# Fitting a nanobody to the J domain of mouse DNAJC30

A glutamate juts from a helix in the J domain of mouse mitochondrial DnaJ homolog subfamily C member 30 (DNAJC30), offering hydrogen bonds beside a patch of greasy side chains. This domain is our target, and the binder is a nanobody. All structures and binding effects here are inferred by computation, not observed in experiments.

Target sequence: ALYELLGVPSTATQAQIKAAYYRQSFLYHPDRNPGSAEAAERFTRVSEAYLVLGSTILRRKYDRGL

Starting nanobody: EVQLVESGGGLVEAGGSLRLSCVASGLSISFYSLAWFRQVPGQEREFVSHILDIDGGTYYADSVKGRFTISRDNAKNAMYLQMNELKPDDTAVYYCAARASYSRGEISADIVLFWGQGTQVTVSS

Predicted structure:
Amino acid sequence: ALYELLGVPSTATQAQIKAAYYRQSFLYHPDRNPGSAEAAERFTRVSEAYLVLGSTILRRKYDRGL
Amino acid sequence: EVQLVESGGGLVEAGGSLRLSCVASGLSISFYSLAWFRQVPGQEREFVSHILDIDGGTYYADSVKGRFTISRDNAKNAMYLQMNELKPDDTAVYYCAARASYSRGEISADIVLFWGQGTQVTVSS
């Protein structure tokens, strides 16, 4: 699920989520992983996770359906 | 900016068919479960159909089973609803909806993450 993709617990603060997003984005960035389809997929999935979890409104709706 | 844009609505006689489309931007639908809801003025949004992000499993409200078919095309970033044997009771505004990581059958409206603007379907007798 989305928390697992970012490597944080579901109780993480927004600050912890943001920090995890930056770390994961850096690790899987295309510039650091040229030619890697796995890294590109991971980078996209991390970005999608942050689209949701980085918003308190969307995160609340996401958590409600867990 | 995330947008879900519905199209394909219109006026059709009872017994007819329509195909609704929902095209997404600002997100990749391959990571989302997608659904159609519909709403008649003065009523709550009603679940119609759901397609999972994994394995493509599909679910339908009892009122539409056998008549409606949900599908997705991840390459076009689009979802579709083929509506056959339309009835006047199918008249409503139809909404595209997206929910991440959801594998249960029906999606409640209150857990939807993103909504489209809606497309009107009117079925005349």

Numbering runs sequentially along each chain, without an antibody scheme. The glutamate is target Glu48, which faces the nanobody's CDR1 loop, while CDR3 lies mainly against target Leu58 through Gly65. Each variant is made from, and compared with, the parent sequence: the best design so far.

## F31Y/R99D

Binder Phe31 rests on target Thr44, Arg45 and Glu48, while binder Arg99 hydrogen-bonds to the backbone of target Lys61 and Tyr62. Is F31Y/R99D good or bad for predicted binding?

Very bad. No reliable pose emerges, so neither replacement can be singled out.

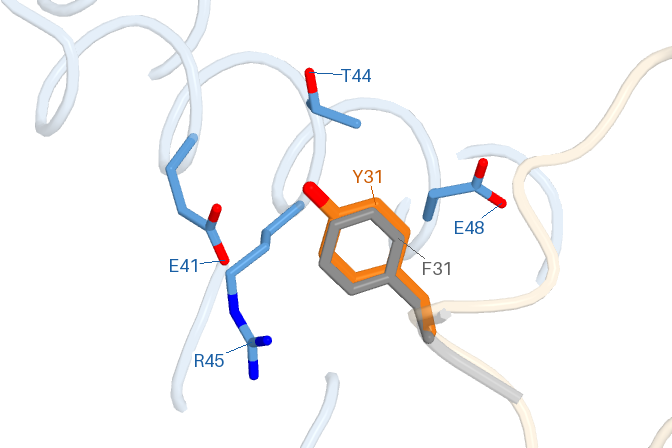
F31Y laid onto the parent's pose, with the old side chain gray, the new one orange, and target Glu41, Thr44, Arg45 and Glu48 blue. Dashes in these pictures mark polar contacts in a single prediction; the discussion ignores those that don't recur across predictions.

## G26N/Y32D/V112H

Binder Tyr32 hydrogen-bonds to target Glu48, while binder Gly26 and Val112 graze target Leu51 and Lys61, respectively. Does G26N/Y32D/V112H leave modelled binding better or worse?

Far worse, with no dependable pose. Putting an aspartate beside target Glu48 may turn a hydrogen bond into repulsion, though the other replacements could contribute.

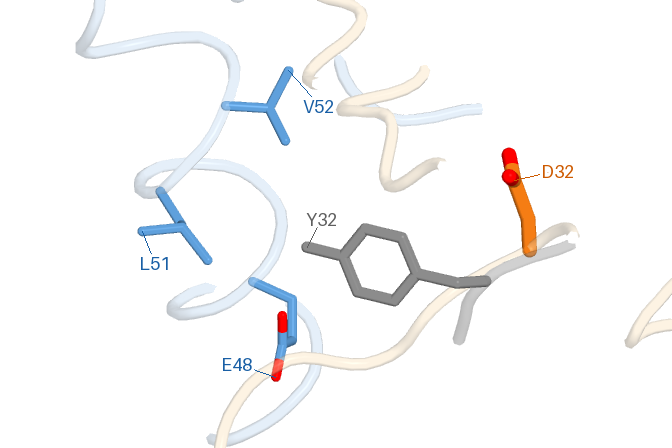
Y32D laid onto the parent's pose, beside target Glu48, Leu51 and Val52.

## Y32W/D110E

Binder Tyr32 bonds to target Glu48, and binder Asp110 has a backbone hydrogen bond with target Arg64. Is the Y32W/D110E variant expected to bind more tightly?

Yes, much more tightly, and it becomes the parent sequence. Binder Trp32 keeps the hydrogen bond and also presses against target Glu48 and Val52, while binder Glu110 forms a salt bridge with target Arg64. The broader ring and longer acidic side chain probably reach their partners more easily, but their contributions cannot be separated.

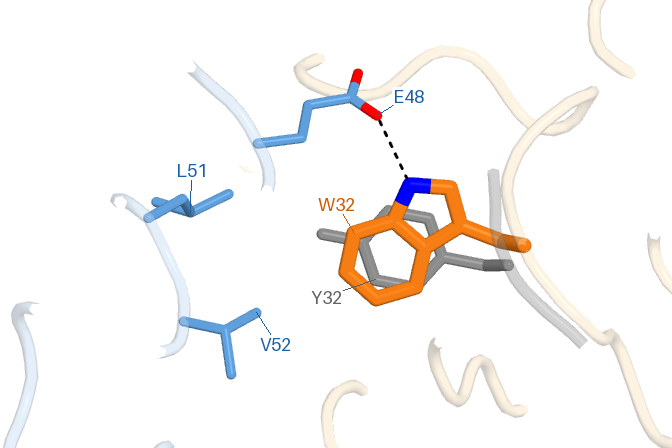
Y32W with target Glu48, Leu51 and Val52.

## F31W/W32Y/L113I

Binder Phe31 now lies on target Glu41, Thr44 and Arg45, and binder Trp32 on target Glu48 and Val52. In CDR3, Leu113 nestles among target Val52, Lys61 and Tyr62. Should F31W/W32Y/L113I make the nanobody stick better?

No, predicted binding is much worse, and the pose is unresolved. Reshaping these packed side chains together may spoil the fit.

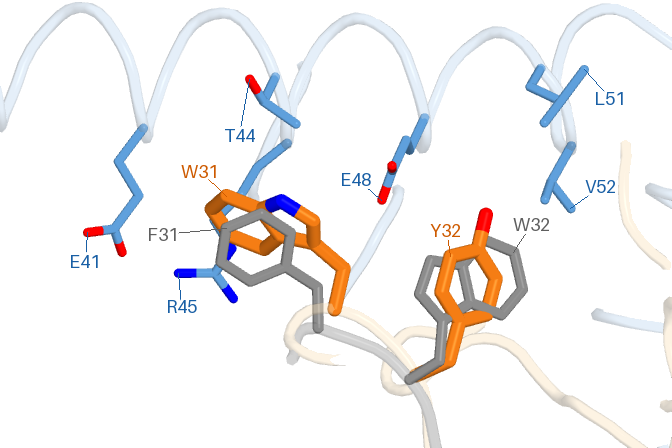
F31W/W32Y laid onto the parent's pose, with target Glu41, Thr44, Arg45, Glu48 and Val52.

## L27I/S28R/F114G

Binder Leu27 brushes target Glu48, to which binder Ser28 makes a backbone hydrogen bond. Binder Phe114 covers target Leu51 and Leu58. What is the computed effect of L27I/S28R/F114G on binding?

Strongly negative. Binder Arg28 gains salt bridges to target Glu41 and Glu48 but sits near the target's positive Arg45. Binder Ile27 stays peripheral, and Gly114 holds no lasting contact. Repulsion and lost hydrophobic packing plausibly outweigh the new bridges.

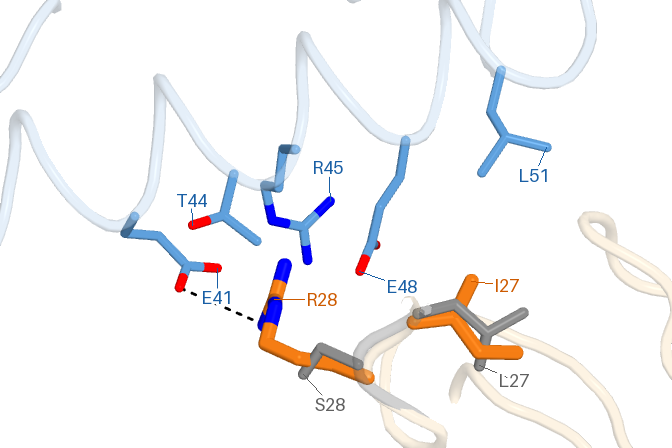
L27I/S28R with target Glu41, Thr44, Arg45, Glu48 and Leu51.

## S28D/R99Y

Binder Ser28 has its backbone bond with target Glu48, and binder Arg99 lies along target Lys61, Tyr62 and Gly65. Good or bad for binding: S28D/R99Y?

Very bad, by prediction, and no convincing pose appears. An aspartate near target Glu41 and Glu48 may be repelled, although the new tyrosine could also be responsible.

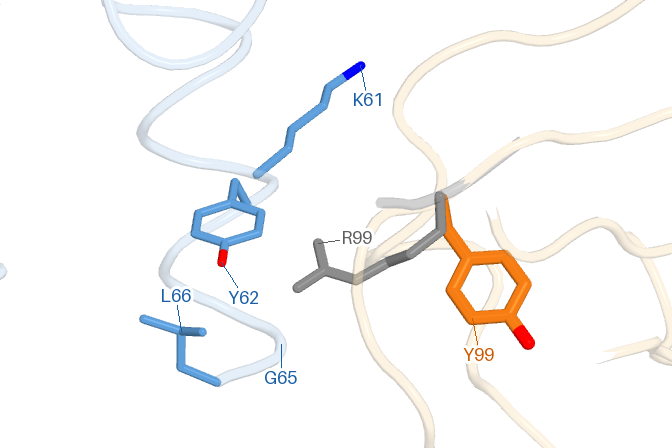
R99Y laid onto the parent's pose, near target Lys61, Tyr62, Gly65 and Leu66.

## I111T/L113I

Binder Ile111 leans on target Arg64 and Gly65, and binder Leu113 on target Val52, Lys61 and Tyr62. Is binding better or worse after I111T/L113I?

It is predicted to be far worse. Binder Thr111 keeps only target Gly65, binder Ile113 trades target Val52 for Leu58, and binder Arg99 loses its hydrogen bonds. A smaller, polar residue and a differently branched one may seat CDR3 less snugly, despite new bonds from the loop to target Gly65.

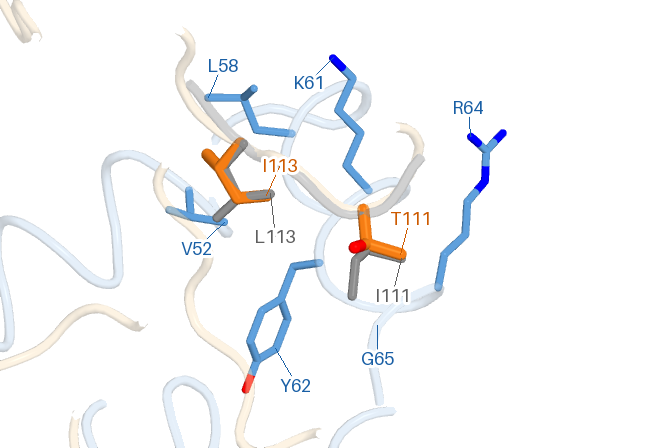
I111T/L113I with target Val52, Leu58, Lys61, Tyr62, Arg64 and Gly65.

## S101G/Y102R/E110D

In CDR3, Ser101 touches target Tyr62, Tyr102 skims target Gly65, and Glu110 pairs with target Arg64. Does the S101G/Y102R/E110D variant bind more tightly than the parent sequence?

No, modelled binding is much weaker. Binder Gly101 and Arg102 make no persistent contact, and Asp110 has a backbone hydrogen bond in place of the salt bridge. The shorter acid may fall short, and glycine may loosen the loop.

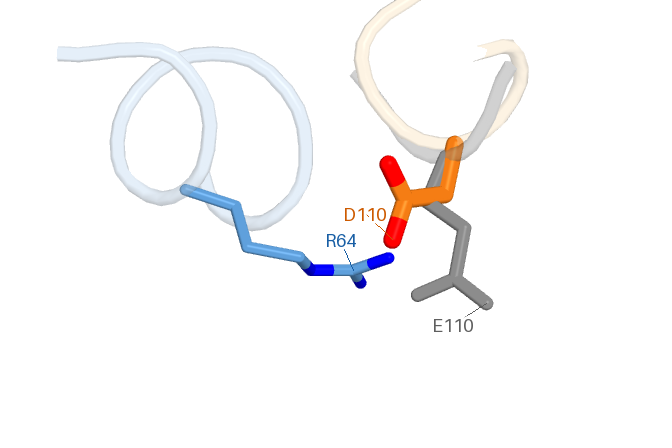
E110D with target Arg64.

## I111L/L113W

Binder Ile111 meets target Arg64 and Gly65, while binder Leu113 sits between target Val52, Lys61 and Tyr62. Would I111L/L113W improve the nanobody's grip?

No, predicted binding falls sharply and the nanobody cannot be placed with confidence. Tryptophan may be too bulky for the leucine's niche, though it is not tested alone.

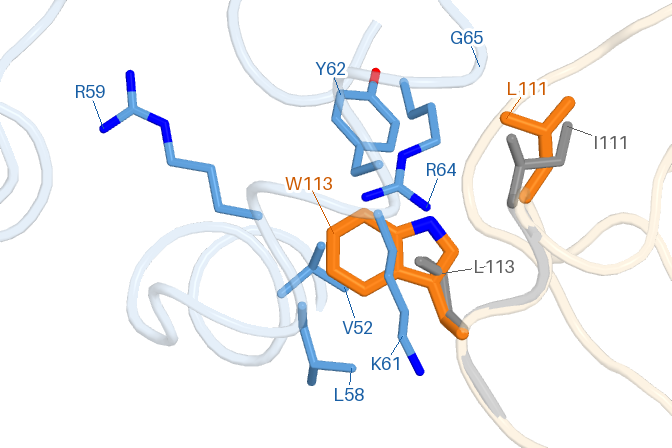
I111L/L113W laid onto the parent's pose, with target Val52, Leu58, Lys61, Tyr62, Arg64 and Gly65.

## W32Y/S101Q

Binder Trp32 engages target Glu48 and Val52, and binder Ser101 rests against target Tyr62. In brief, what is the predicted effect of W32Y/S101Q?

Heavily negative, without a trustworthy pose. The smaller ring probably gives up packing, and glutamine might crowd target Tyr62.

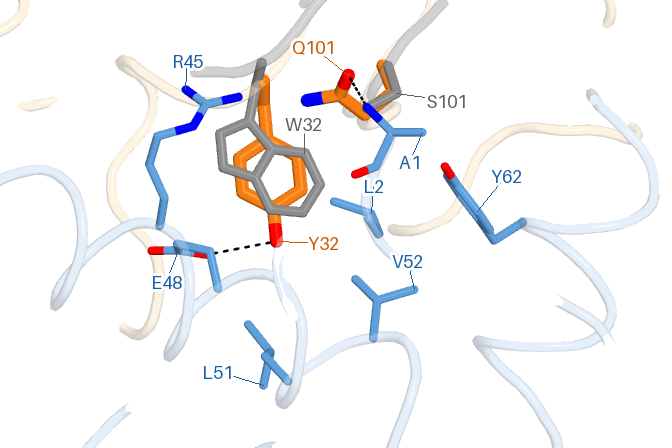
W32Y/S101Q with target Leu2, Arg45, Glu48, Val52 and Tyr62.

## S28T/R99D

Binder Ser28 holds target Glu48 only through a backbone bond. Binder Arg99 bonds to the backbone of target Lys61 and Tyr62 and lies against Tyr62 and Gly65. Is S28T/R99D good or bad for modelled binding?

Good, and both replacements enter the parent sequence. Binder Thr28 adds a side-chain hydrogen bond to target Glu48, while binder Asp99 has no regular partner on the target. Binder Trp32 now reaches target Leu2, and binder Ala100 meets target Tyr62. Threonine's branch may help aim its hydroxyl, though the credit cannot be divided. The arginine's contacts appear dispensable in this setting.

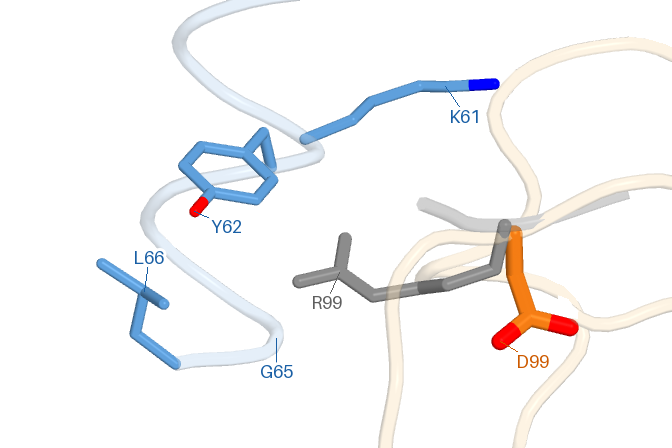
R99D with target Lys61, Tyr62, Gly65 and Leu66.

## G26S/A100I/L113F

Binder Gly26 lightly touches target Glu48 and Leu51. Binder Ala100 and Leu113 both meet target Tyr62, with the leucine also on target Val52 and Lys61. Does G26S/A100I/L113F leave binding better or worse?

Far worse in the prediction, with no settled pose. Every replacement adds bulk, so crowding, perhaps around target Tyr62, is a reasonable guess.

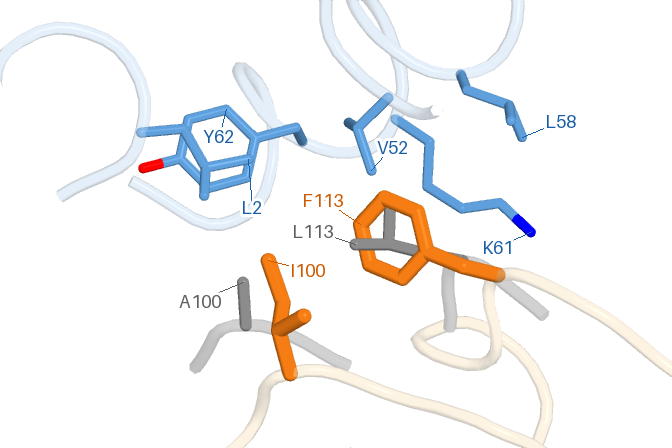
A100I/L113F with target Leu2, Val52, Leu58, Lys61 and Tyr62.

## F31Y/I111L

Binder Phe31 spans target Glu41, Thr44, Arg45 and Glu48, while binder Ile111 now rests only on target Gly65. Is the F31Y/I111L variant predicted to bind more tightly?

No, it is essentially unchanged, so the parent sequence stays. Binder Leu111 picks up target Arg64, but binder Tyr31 slips off target Glu48 and binder Trp32 off target Leu2. These small gains and losses may cancel.

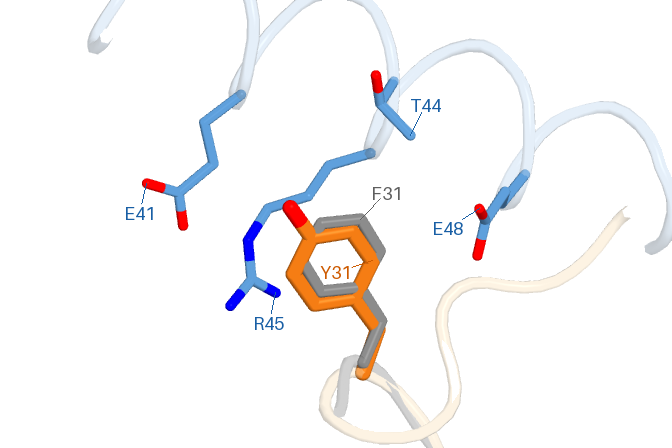
F31Y with target Glu41, Thr44, Arg45 and Glu48.

## L27F/I111F

Binder Leu27 only grazes target Glu48 and Leu51, and binder Ile111 sits on target Gly65. Might L27F/I111F help the nanobody stick?

No, computed binding is much worse and the pose is uncertain. A rigid ring may not fit at one or both positions, or may distort its own loop.

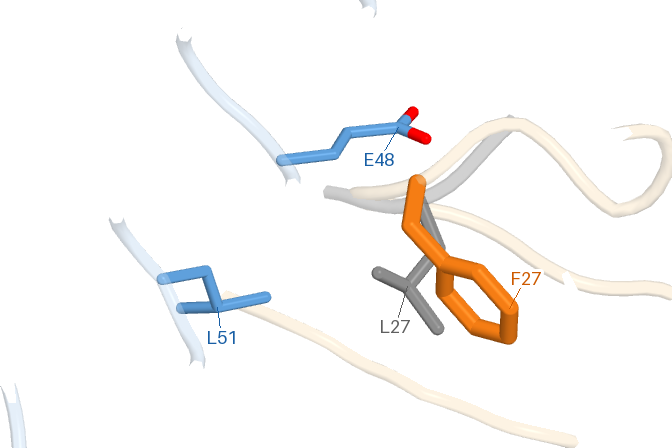
L27F with target Glu48 and Leu51.

## L113R/F114Y

Binder Leu113 contacts target Val52, Lys61 and Tyr62, while binder Phe114 now covers target Val52 and Leu58. What effect is expected from L113R/F114Y?

A strongly negative one, with no credible pose. Both replacements bring polar groups to a largely hydrophobic patch, which is probably costly, and target Lys61 may repel the arginine.

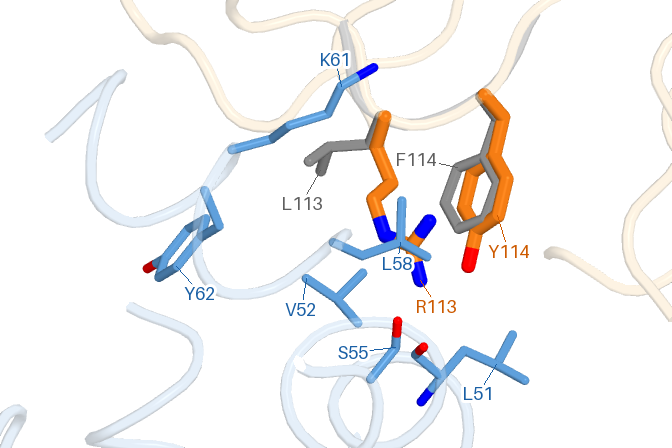
L113R/F114Y laid onto the parent's pose, with target Leu51, Val52, Leu58, Lys61 and Tyr62.

## T28R/E110D

Binder Thr28 makes backbone and side-chain hydrogen bonds with target Glu48. In this parent, binder Glu110 just skims target Lys61 and Arg64. Good or bad for predicted binding: T28R/E110D?

Very bad. Binder Arg28 bridges to target Glu41 and touches Thr44, but gives up the side-chain bond to Glu48. Binder Asp110 merely brushes target Lys61. The new salt bridge seems a poor substitute for threonine's compact fit, although the shorter acid may share the blame.

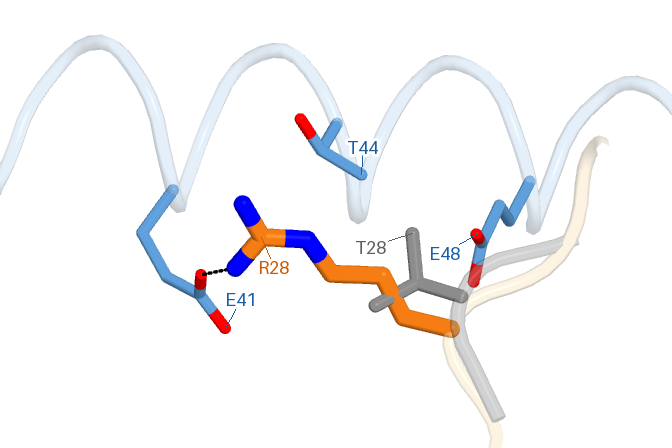
T28R with target Glu41, Thr44 and Glu48.

## F31Y/Y102R/I111L

Binder Phe31 lies across target Glu41, Thr44, Arg45 and Glu48. In CDR3, Tyr102 hardly reaches target Ala1, and Ile111 meets target Gly65. Is modelled binding better or worse with F31Y/Y102R/I111L?

Better, and this variant becomes the parent sequence. Binder Tyr31 keeps all the old ring's partners, and binder Leu111 adds target Arg64. Since F31Y/I111L alone is about neutral, Y102R appears to tip the balance in this background. The contacts do not explain why, as binder Arg102 has no stable hold on the target.

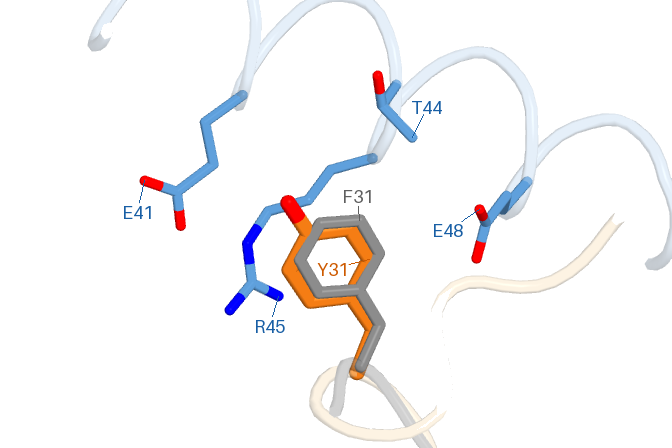
F31Y beside target Glu41, Thr44, Arg45 and Glu48.

## T28S/L111S

Binder Thr28 hydrogen-bonds to target Glu48, and binder Leu111 presses on target Arg64 and Gly65. Does the T28S/L111S variant bind more tightly?

No, predicted binding is far weaker. Binder Ser28 keeps only the backbone bond, and Ser111 scarcely reaches target Gly65. Binder Glu110 loses its salt bridge, while binder Arg102 comes near the like-charged target Arg45. Trimming both side chains probably loosens both loops.

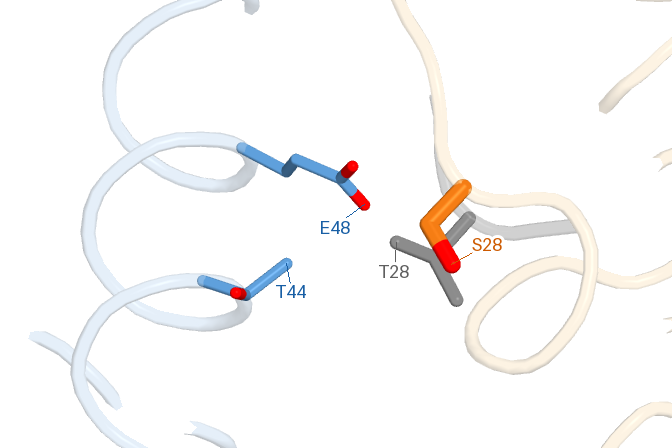
T28S with target Thr44 and Glu48.

## S28T/F31Y/Y32W/R99D/Y102R/D110E/I111L

The best design overall is the parent sequence established by F31Y/Y102R/I111L. It is predicted to bind far better than the start, with a confidently modelled interface. It includes F31Y and R99D, which together fare badly in the starting nanobody, so a replacement's value can depend on the surrounding sequence.

Final sequence: EVQLVESGGGLVEAGGSLRLSCVASGLTISYWSLAWFRQVPGQEREFVSHILDIDGGTYYADSVKGRFTISRDNAKNAMYLQMNELKPDDTAVYYCAADASRSRGEISAELVLFWGQGTQVTVSS

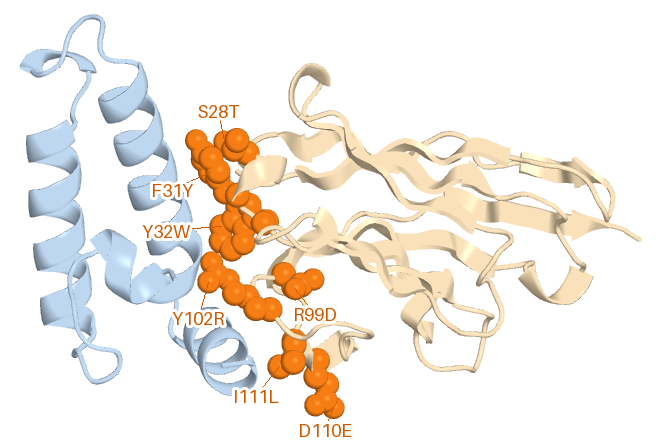
The final complex, with the target pale blue, the binder pale orange, and side chains that differ from the start as orange spheres.

## What this target wants

In CDR1, the predictions favor surrounding target Glu48 with neutral hydrogen-bond donors and rings: threonine at binder position 28, tyrosine or phenylalanine at 31, and tryptophan at 32, which also reaches target Leu2 and Val52.

In CDR3, they favor a small alanine at 100 against target Tyr62, glutamate at 110 for target Arg64, and leucine or isoleucine at 111 over target Gly65. Binder Val112 contributes a backbone hydrogen bond with target Lys61, while binder Leu113 and Phe114 cover the hydrophobic patch around target Val52 and Leu58.

Variants fare poorly in the predictions when they put charge at binder positions 28, 32 or 113, shorten the acid at 110, make 111 polar or aromatic, or replace Leu113 or Phe114. Because those replacements all arrive alongside others, they are cautions rather than isolated effects.